# Fitting a nanobody to the strands of dodecin

An exposed β-sheet is an awkward surface to bind. On bacterial dodecin, the site considered here mixed greasy side chains with hydroxyl groups and charges of both signs, with a helix alongside. A binder had to cover the nonpolar parts without stranding the polar ones.

Target sequence: MAVLKVIEVLASSNKSWEQATANAVKEASKTIKNIRSVYVNEQSAVVTGDTVSEFRVNVKITFEVK

Starting nanobody: QVQLQESGGGLVQPGGSLRLSCAASGSISSFYAMGWYRQVPGKERELVATIFSNGFTDFADSARGRFTISRGNAKNTVYLQMNNLKPEDTAVYYCWSELKSRRFVRTWGQGTQVTVSS

The two are predicted to dock like this:
């Protein structure tokens, strides 16, 4: 019935890839209504010393346009 | 090669606002991301805010809701608007950039001091 659109979002978190993904959806939701799904294309990280210091995602967010 | 120059730091009372600027110059290709770290002397640098090439932004929990990050018209300048500043925001703020062609290789500015005290 409705048209689905997809956007690519880059996001990060200092806690986890799960939190980075949630951040991407939360930021997208400020301007996009009817978000239906998120697909994780890529997980990567910044390493500082022997510690992962930043968790990064590239995701596709699918939303319904009425 | 990219050079970064910060400005806009200073002394402000609690509850106040400051706007930091970071101008990028030199040989610039497409940015993957630009952003801000801060460092309290004797502590590790802390991520504050990131703006990605497609305009999406992310913030540390300590900054979320109080700070905003944006890019200038030419996309070679990044701004950090800091509102409702608290003493714990006192730090040296470093601008950084990361090119799409060299991911995870960051260029850093020299830093600008922000001091929040009553």
């Amino acid at each position: 019935m409705a048209v689905l659109k997809v956007i690519e979002v880059l996001a990060s978190s200092n806690k986890s890839w799960e939190q980075a993904t949630a951040n991407a959806v939360k930021e997208a939701s400020k301007t996009i209504k009817n978000i239906r799904s998120v697909y994780v294309n890529e997980q990567s990280a910044v390493v500082t010393g022997d510690t992962v210091s930043e968790f990064r995602v590239n995701v596709k967010i699918t939303f319904e346009v009425k | 090669q990219v050079q970064l120059q910060e400005s806009g730091g200073g002394l402000v009372q609690p509850g106040g606002s400051l706007r930091l600027s970071c101008a990028a110059s030199g040989s610039i290709s497409s940015f993957y991301a630009m952003g801000w770290y801060r460092q309290v002397p004797g502590k590790e640098r802390e991520l504050v805010a990131t703006i990605f090439s497609n305009g999406f932004t992310d913030f540390a929990d300590s900054a979320r809701g109080r700070f905003t990050i944006s890019r200038g018209n030419a996309k070679n300048t990044v701004y950090l608007q800091m509102n409702n500043l608290k003493p714990e925001d006192t730090a040296v703020y470093y601008c950084w950039s990361e090119l799409k062609s060299r991911r995870f290789v960051r260029t850093w500015g020299q830093g600008t001091q922000v001091t929040v005290s009553s």

Every structure here was predicted, and every verdict on binding came from computation on those models, not from experiment. Residues are numbered sequentially along each chain, not by an antibody scheme. Each variant was built on the incumbent, the best design up to that point, and compared with it. Mutations always refer to the nanobody.

## Contacts from the three CDRs

The first variant, Y32N/F104L, replaced two aromatics: Y32 in CDR1, which lay against the target's L10, and F104 in CDR3, which covered the target's S44, V46 and R56. Predicted binding was stronger, making this the incumbent. N32 still met L10, while L104 only grazed its patch, and the binder's N54 and F56 gained packing on the target's V9 and A24, respectively. Smaller side chains may have let the loops settle, though this pair could not show which mutation mattered.

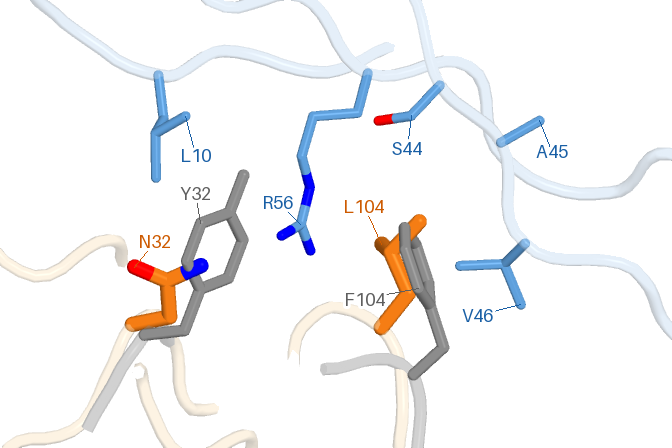
Y32N/F104L beside target L10, S44, V46 and R56, with old side chains gray, new ones orange and target residues blue. Each close-up shows one of several predicted models, with close polar atoms joined by dashes; the text counts only contacts that most of the models share.

F59L shortened a CDR2 residue that had no steady contact with dodecin. The variant underperformed in silico and could not be placed confidently on the target. No direct contact explained this; the ring may have helped support the binder's own loop.

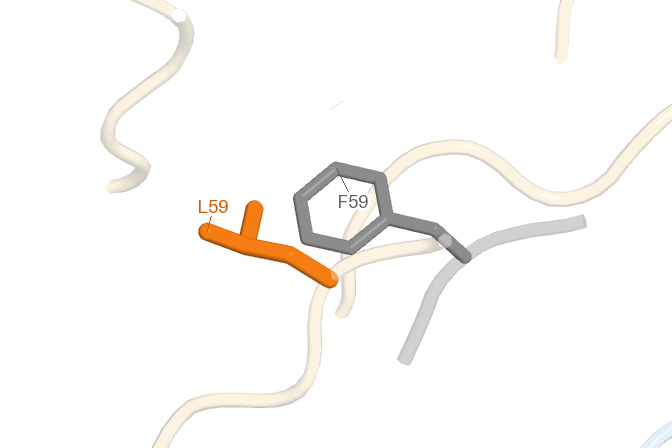
F59L, with no target residue near enough to draw.

D58N turned a CDR2 carboxylate, hydrogen bonded to the target's S12, into an amide. Computed binding went up, and the mutation was kept. The bond to S12 survived. Asparagine has nearly the shape of aspartate, so the likely benefit was shedding a negative charge on a face that carried the target's acidic E27 and E54.

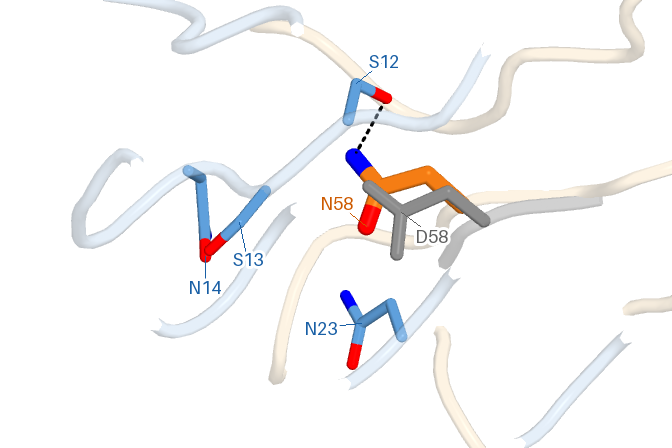
D58N beside target S12, S13, N14 and N23.

F59L was then tried on this new background, where F59 brushed the target's N14. Predicted binding was weaker. The leucine made no lasting contact, and the binder's F56 lost its packing on target A24, hinting at an effect passed along CDR2.

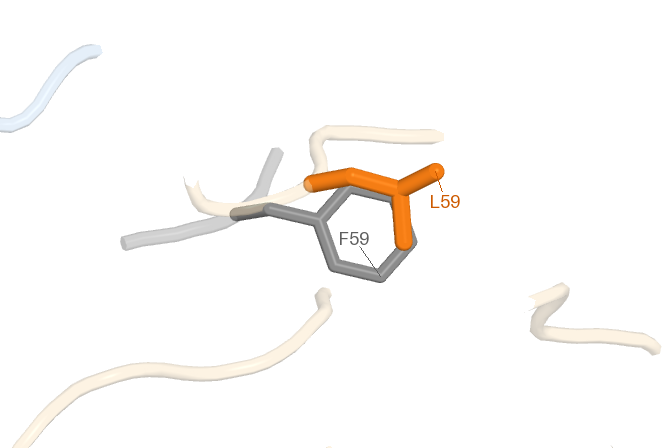
F59L on the D58N background, with no target residue within drawing range.

## Around the target's E42 and R56

L104F restored the original ring where leucine now rested on the target's S44 and R56. Computed binding went down. Phenylalanine reached target V46 as well, but the binder's N32 lost touch with target L10. This isolated change favored leucine over phenylalanine, perhaps because the bulkier ring gained local packing at the expense of fit elsewhere.

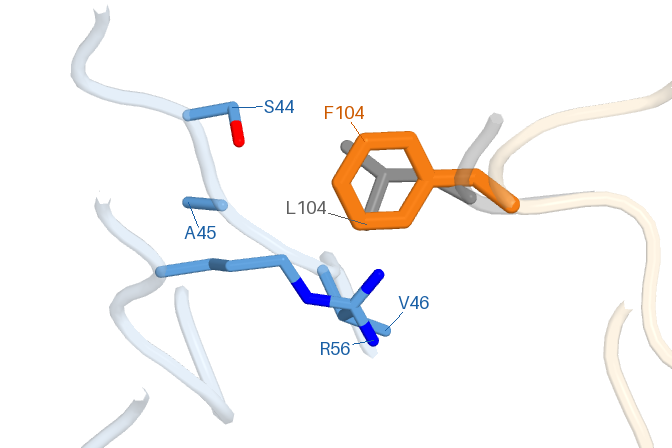
L104F against target S44, A45, V46 and R56.

R103K/L104K put lysines in place of the arginine salt-bridged to the target's E42 and the leucine lying on its S44 and R56. The variant underperformed badly in silico, with no reliable pose. Lysine keeps the charge at 103 but lacks arginine's broad hydrogen-bonding head, and a new cation at 104 could repel R56. Either might have been responsible.

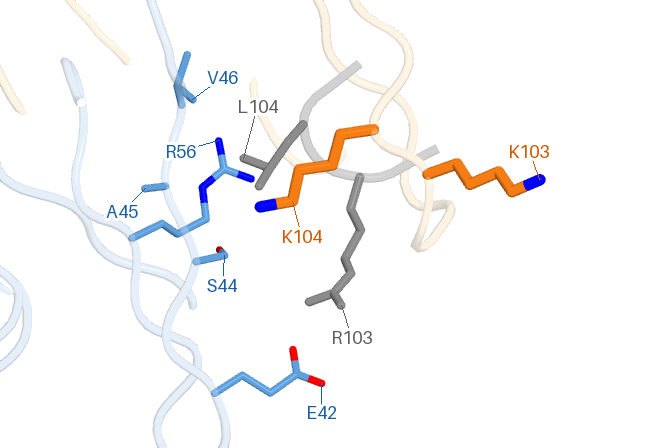
R103K/L104K laid onto the earlier design's pose, near target E42, S44 and R56.

F59R/L104R introduced arginines at the light contact with target N14 and the packing site on target S44 and R56. Predicted binding was far weaker, and the model gave no trustworthy arrangement. Positive charge beside R56 was again a suspect, although F59R could have contributed.

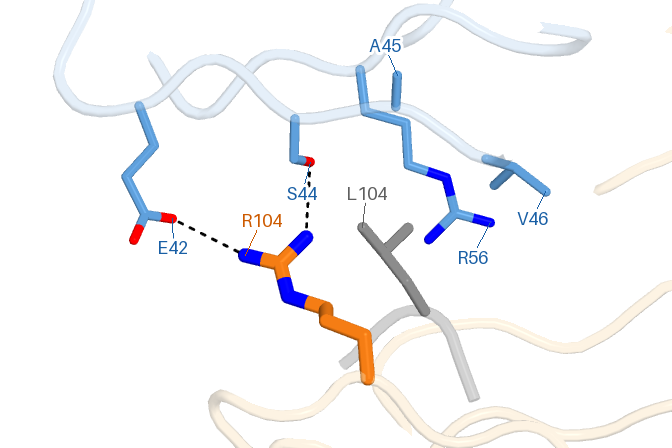
L104R among target E42, S44, V46 and R56.

In N54I/R103I, isoleucine replaced both the CDR2 asparagine that touched target V9 and the CDR3 arginine paired with target E42. Computed binding dropped sharply, leaving the pose uncertain. Isoleucine cannot form a salt bridge, and its branching may also have strained the CDR2 turn.

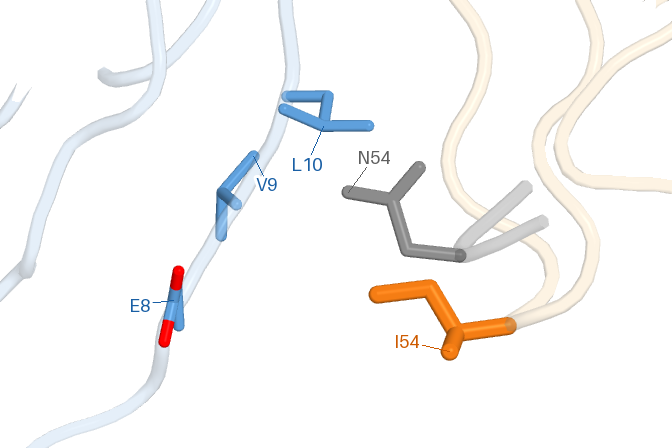
N54I next to target E8, V9 and L10.

N32G/E98N removed the side chain resting on target L10 and neutralized the CDR3 glutamate that formed a salt bridge with target R56. This variant fell far below the incumbent in silico and had no convincing placement. Losing the counter-charge to R56 was a plausible cause, but so was a looser CDR1 containing glycine.

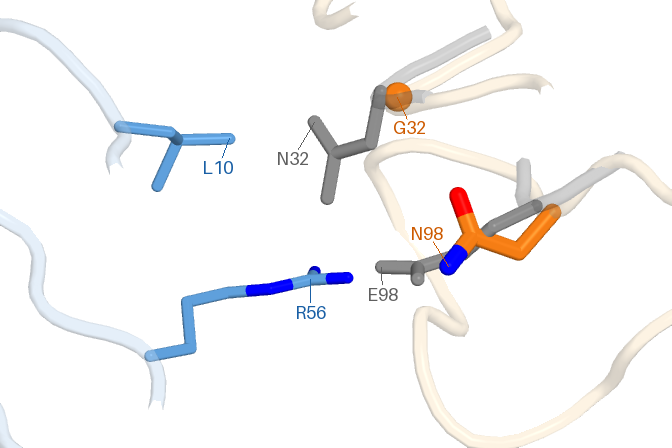
N32G/E98N superimposed on the earlier design's pose, with target L10 and R56.

## Across the face of the sheet

T50N altered a CDR2 threonine that only skimmed the target's E54. Predicted binding weakened. Yet N50 hydrogen bonded to target S12 and E54, and the binder's framework E44 gained packing on target T48. The contacts did not explain the loss, though new hydrogen bonds need not repay the cost of taking polar groups out of water.

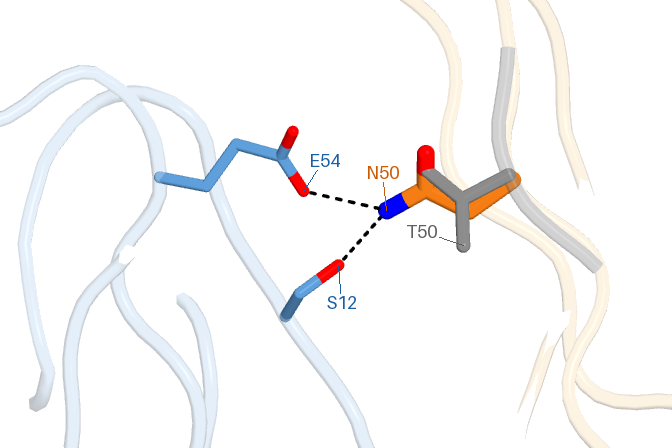
T50N with target S12 and E54.

L104I swapped the leucine on target S44 and R56 for its isomer. Computed binding was essentially unchanged, so the incumbent stayed. Isoleucine packed on target A45, V46 and R56, while the binder's R103 lost its salt bridge to target E42. The gain and loss may have roughly cancelled.

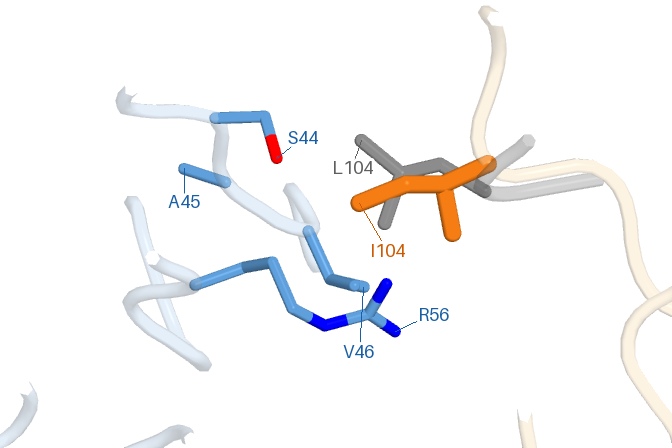
L104I facing target S44, A45, V46 and R56.

F52D/F56L changed both central CDR2 rings. F52 had covered the target's L10, A11, S12 and R56, while F56 spanned strand and helix at target V9, A24, E27 and A28. The variant underperformed by a wide margin in silico, and no dependable pose emerged. A carboxylate probably suited the partly greasy patch poorly, and leucine offered less surface than the ring it replaced.

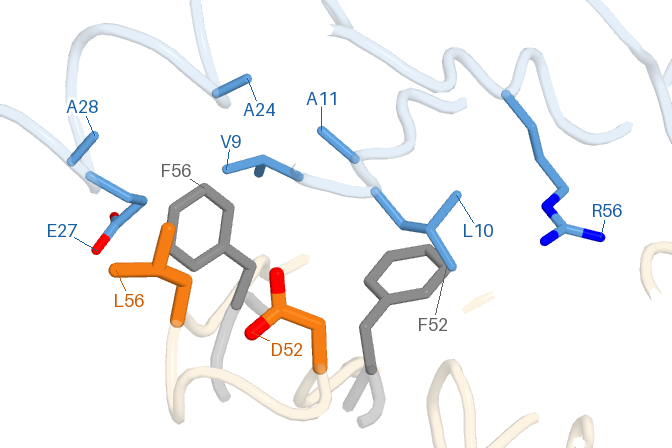
F52D/F56L near target V9, L10, A11, A24, E27, A28 and R56.

N32Y/S53T returned tyrosine to the contact with target L10 and added a methyl group to a CDR2 serine that had no steady partner. It outperformed the incumbent in silico and took its place. Y32 packed on L10, and both T53 and the binder's N54 now touched it. The binder's T50 gained packing and a hydrogen bond on target E54, while framework Y37 lost its bond there and CDR2 let go of target V9. Better enclosure of L10 may have helped, but neither mutation could be credited alone.

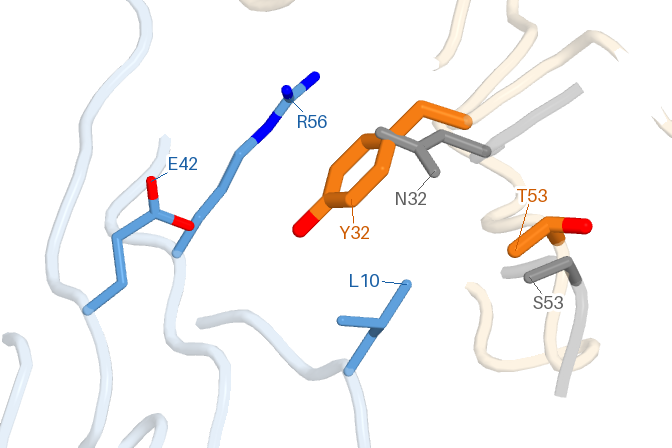
N32Y/S53T with target L10, E42 and R56.

## CDR2 and its neighbors

F52K/F56I replaced the ring on target L10, S12 and R56 and the ring now stretching from target L10, A11 and S12 to N23 and E27. Predicted binding was much weaker, with no confident model of the complex. Lysine would have brought positive charge toward R56, and neither substitute could offer a flat aromatic face.

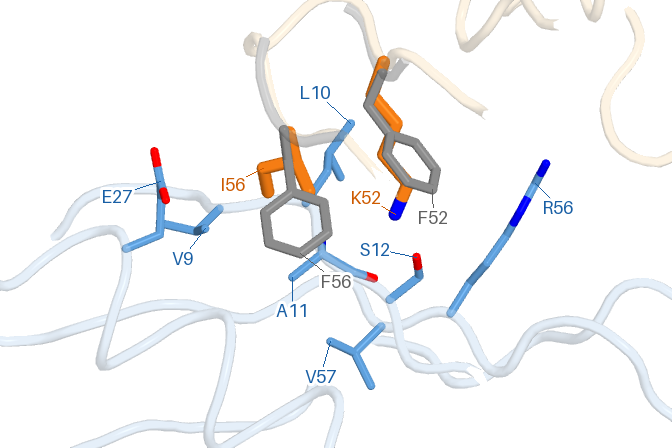
F52K/F56I laid onto the earlier design's pose, near target L10, A11, S12, E27 and R56.

F52P/F59L combined proline at the contact with target L10, S12 and R56 with leucine at 59, whose backbone by then hydrogen bonded to target N14. Computed binding fell. P52 retained only L10, and L59 merely grazed N14. The binder's N54 rearranged its hydrogen bonds to the target's backbone, and Y32 reached target R56, but these shifts apparently did not make up for the lost contacts.

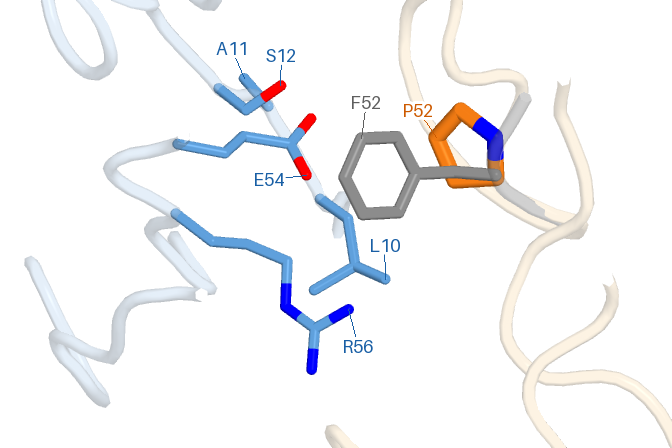
F52P beside target L10, A11, S12, E54 and R56.

F56M/N58T changed the ring bridging strand and helix along with the asparagine that now hydrogen bonded to target S12, N14 and E54. In silico, the variant underperformed heavily and lacked a credible pose. Flexible methionine may have filled the space less well, and threonine was probably too short to keep the amide's network.

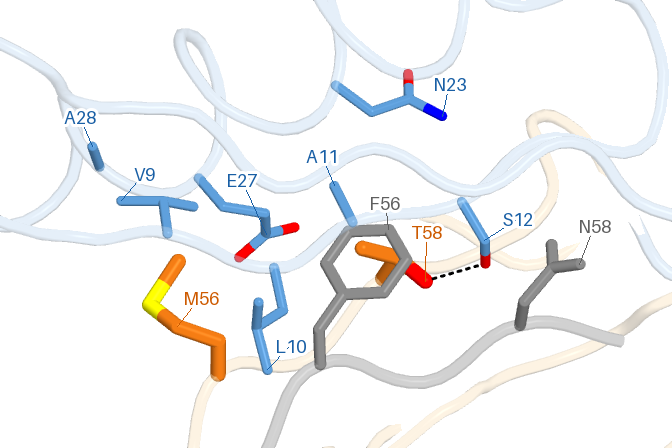
F56M/N58T near target V9, L10, A11, S12, N23, E27 and A28.

F56S/N58S cut the same bridging ring and hydrogen-bonding amide down to serines. Predicted binding was weaker, and the pose shifted. S56 and S58 bonded to the target's backbone at L10 and S12, respectively, but the binder's T50 lost target E54, and framework R64 came close to the like-charged target K26. Small hydroxyls seemingly found new partners without replacing the original fit.

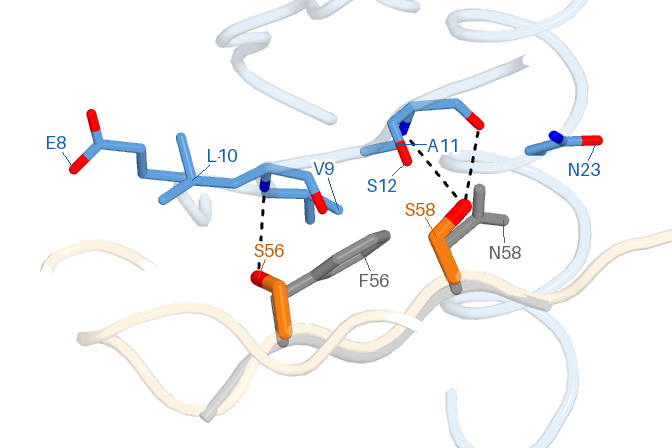
F56S/N58S with the old binder laid onto the new pose, along target E8 to S12 and N23.

F59L/L104H changed the residue whose backbone bonded to target N14 and the leucine packed on target S44. Computed binding rose, and both mutations were adopted. L59 kept the backbone bond, H104 lightly touched target E42 and S44, and the binder's N58 lost its bond to target S12. These contacts offered no clear explanation. Histidine may have suited the polar surroundings, but it was never tested alone, and F59L, unfavorable earlier, now sat in a different background.

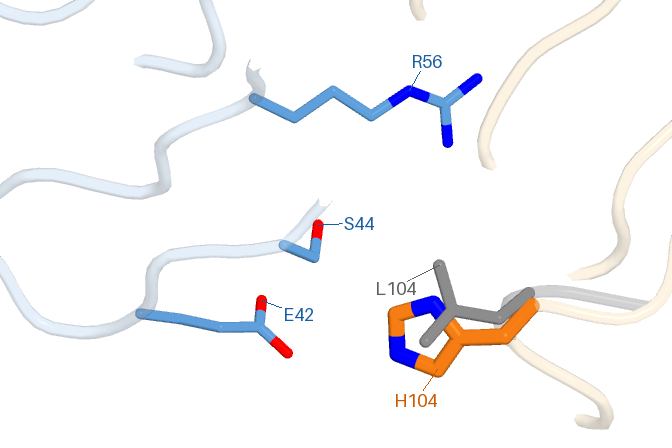
L104H near target E42, S44 and R56.

## What this surface asks of a binder

That variant was the best overall, differing from the start by S53T/D58N/F59L/F104H. Its predicted binding was far stronger than the starting nanobody's, although the modelled interface was only moderately confident.

Final nanobody: QVQLQESGGGLVQPGGSLRLSCAASGSISSFYAMGWYRQVPGKERELVATIFTNGFTNLADSARGRFTISRGNAKNTVYLQMNNLKPEDTAVYYCWSELKSRRHVRTWGQGTQVTVSS

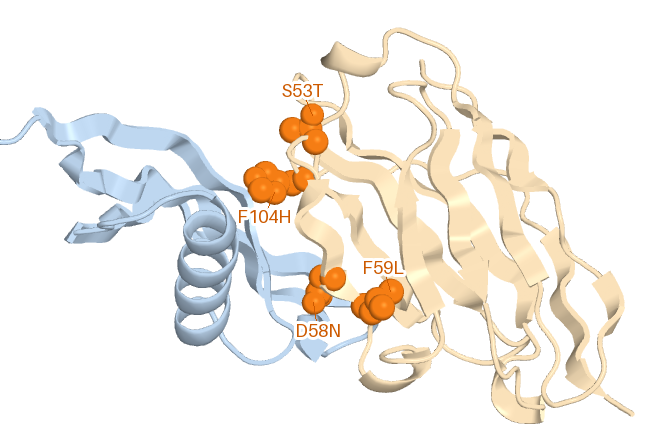
The final complex, with the target pale blue, the binder pale orange and side chains that differ from the start as orange spheres.

The predictions favored an aromatic core in CDR2, with F52 over the target's L10, A11, S12 and R56, and F56 reaching the helix at N23 and E27. Every variant lacking either ring fared worse, though each carried a second mutation. The binder's Y32 and N54 completed the cover of target L10.

Around that core, the models preferred neutral polar groups: threonine over asparagine at binder position 50, against target E54, and asparagine over aspartate at 58, near target N14 and E54. They also favored designs that retained the charged pairs of binder E98 with target R56 and binder R103 with target E42.

At binder position 104, leucine and isoleucine were comparable, and histidine succeeded alongside F59L, a mutation whose value remained uncertain. The predictions argued against phenylalanine at 104 and, from paired mutations only, against lysine or arginine there and charged residues at 52. Extra contacts alone did not ensure stronger predicted binding.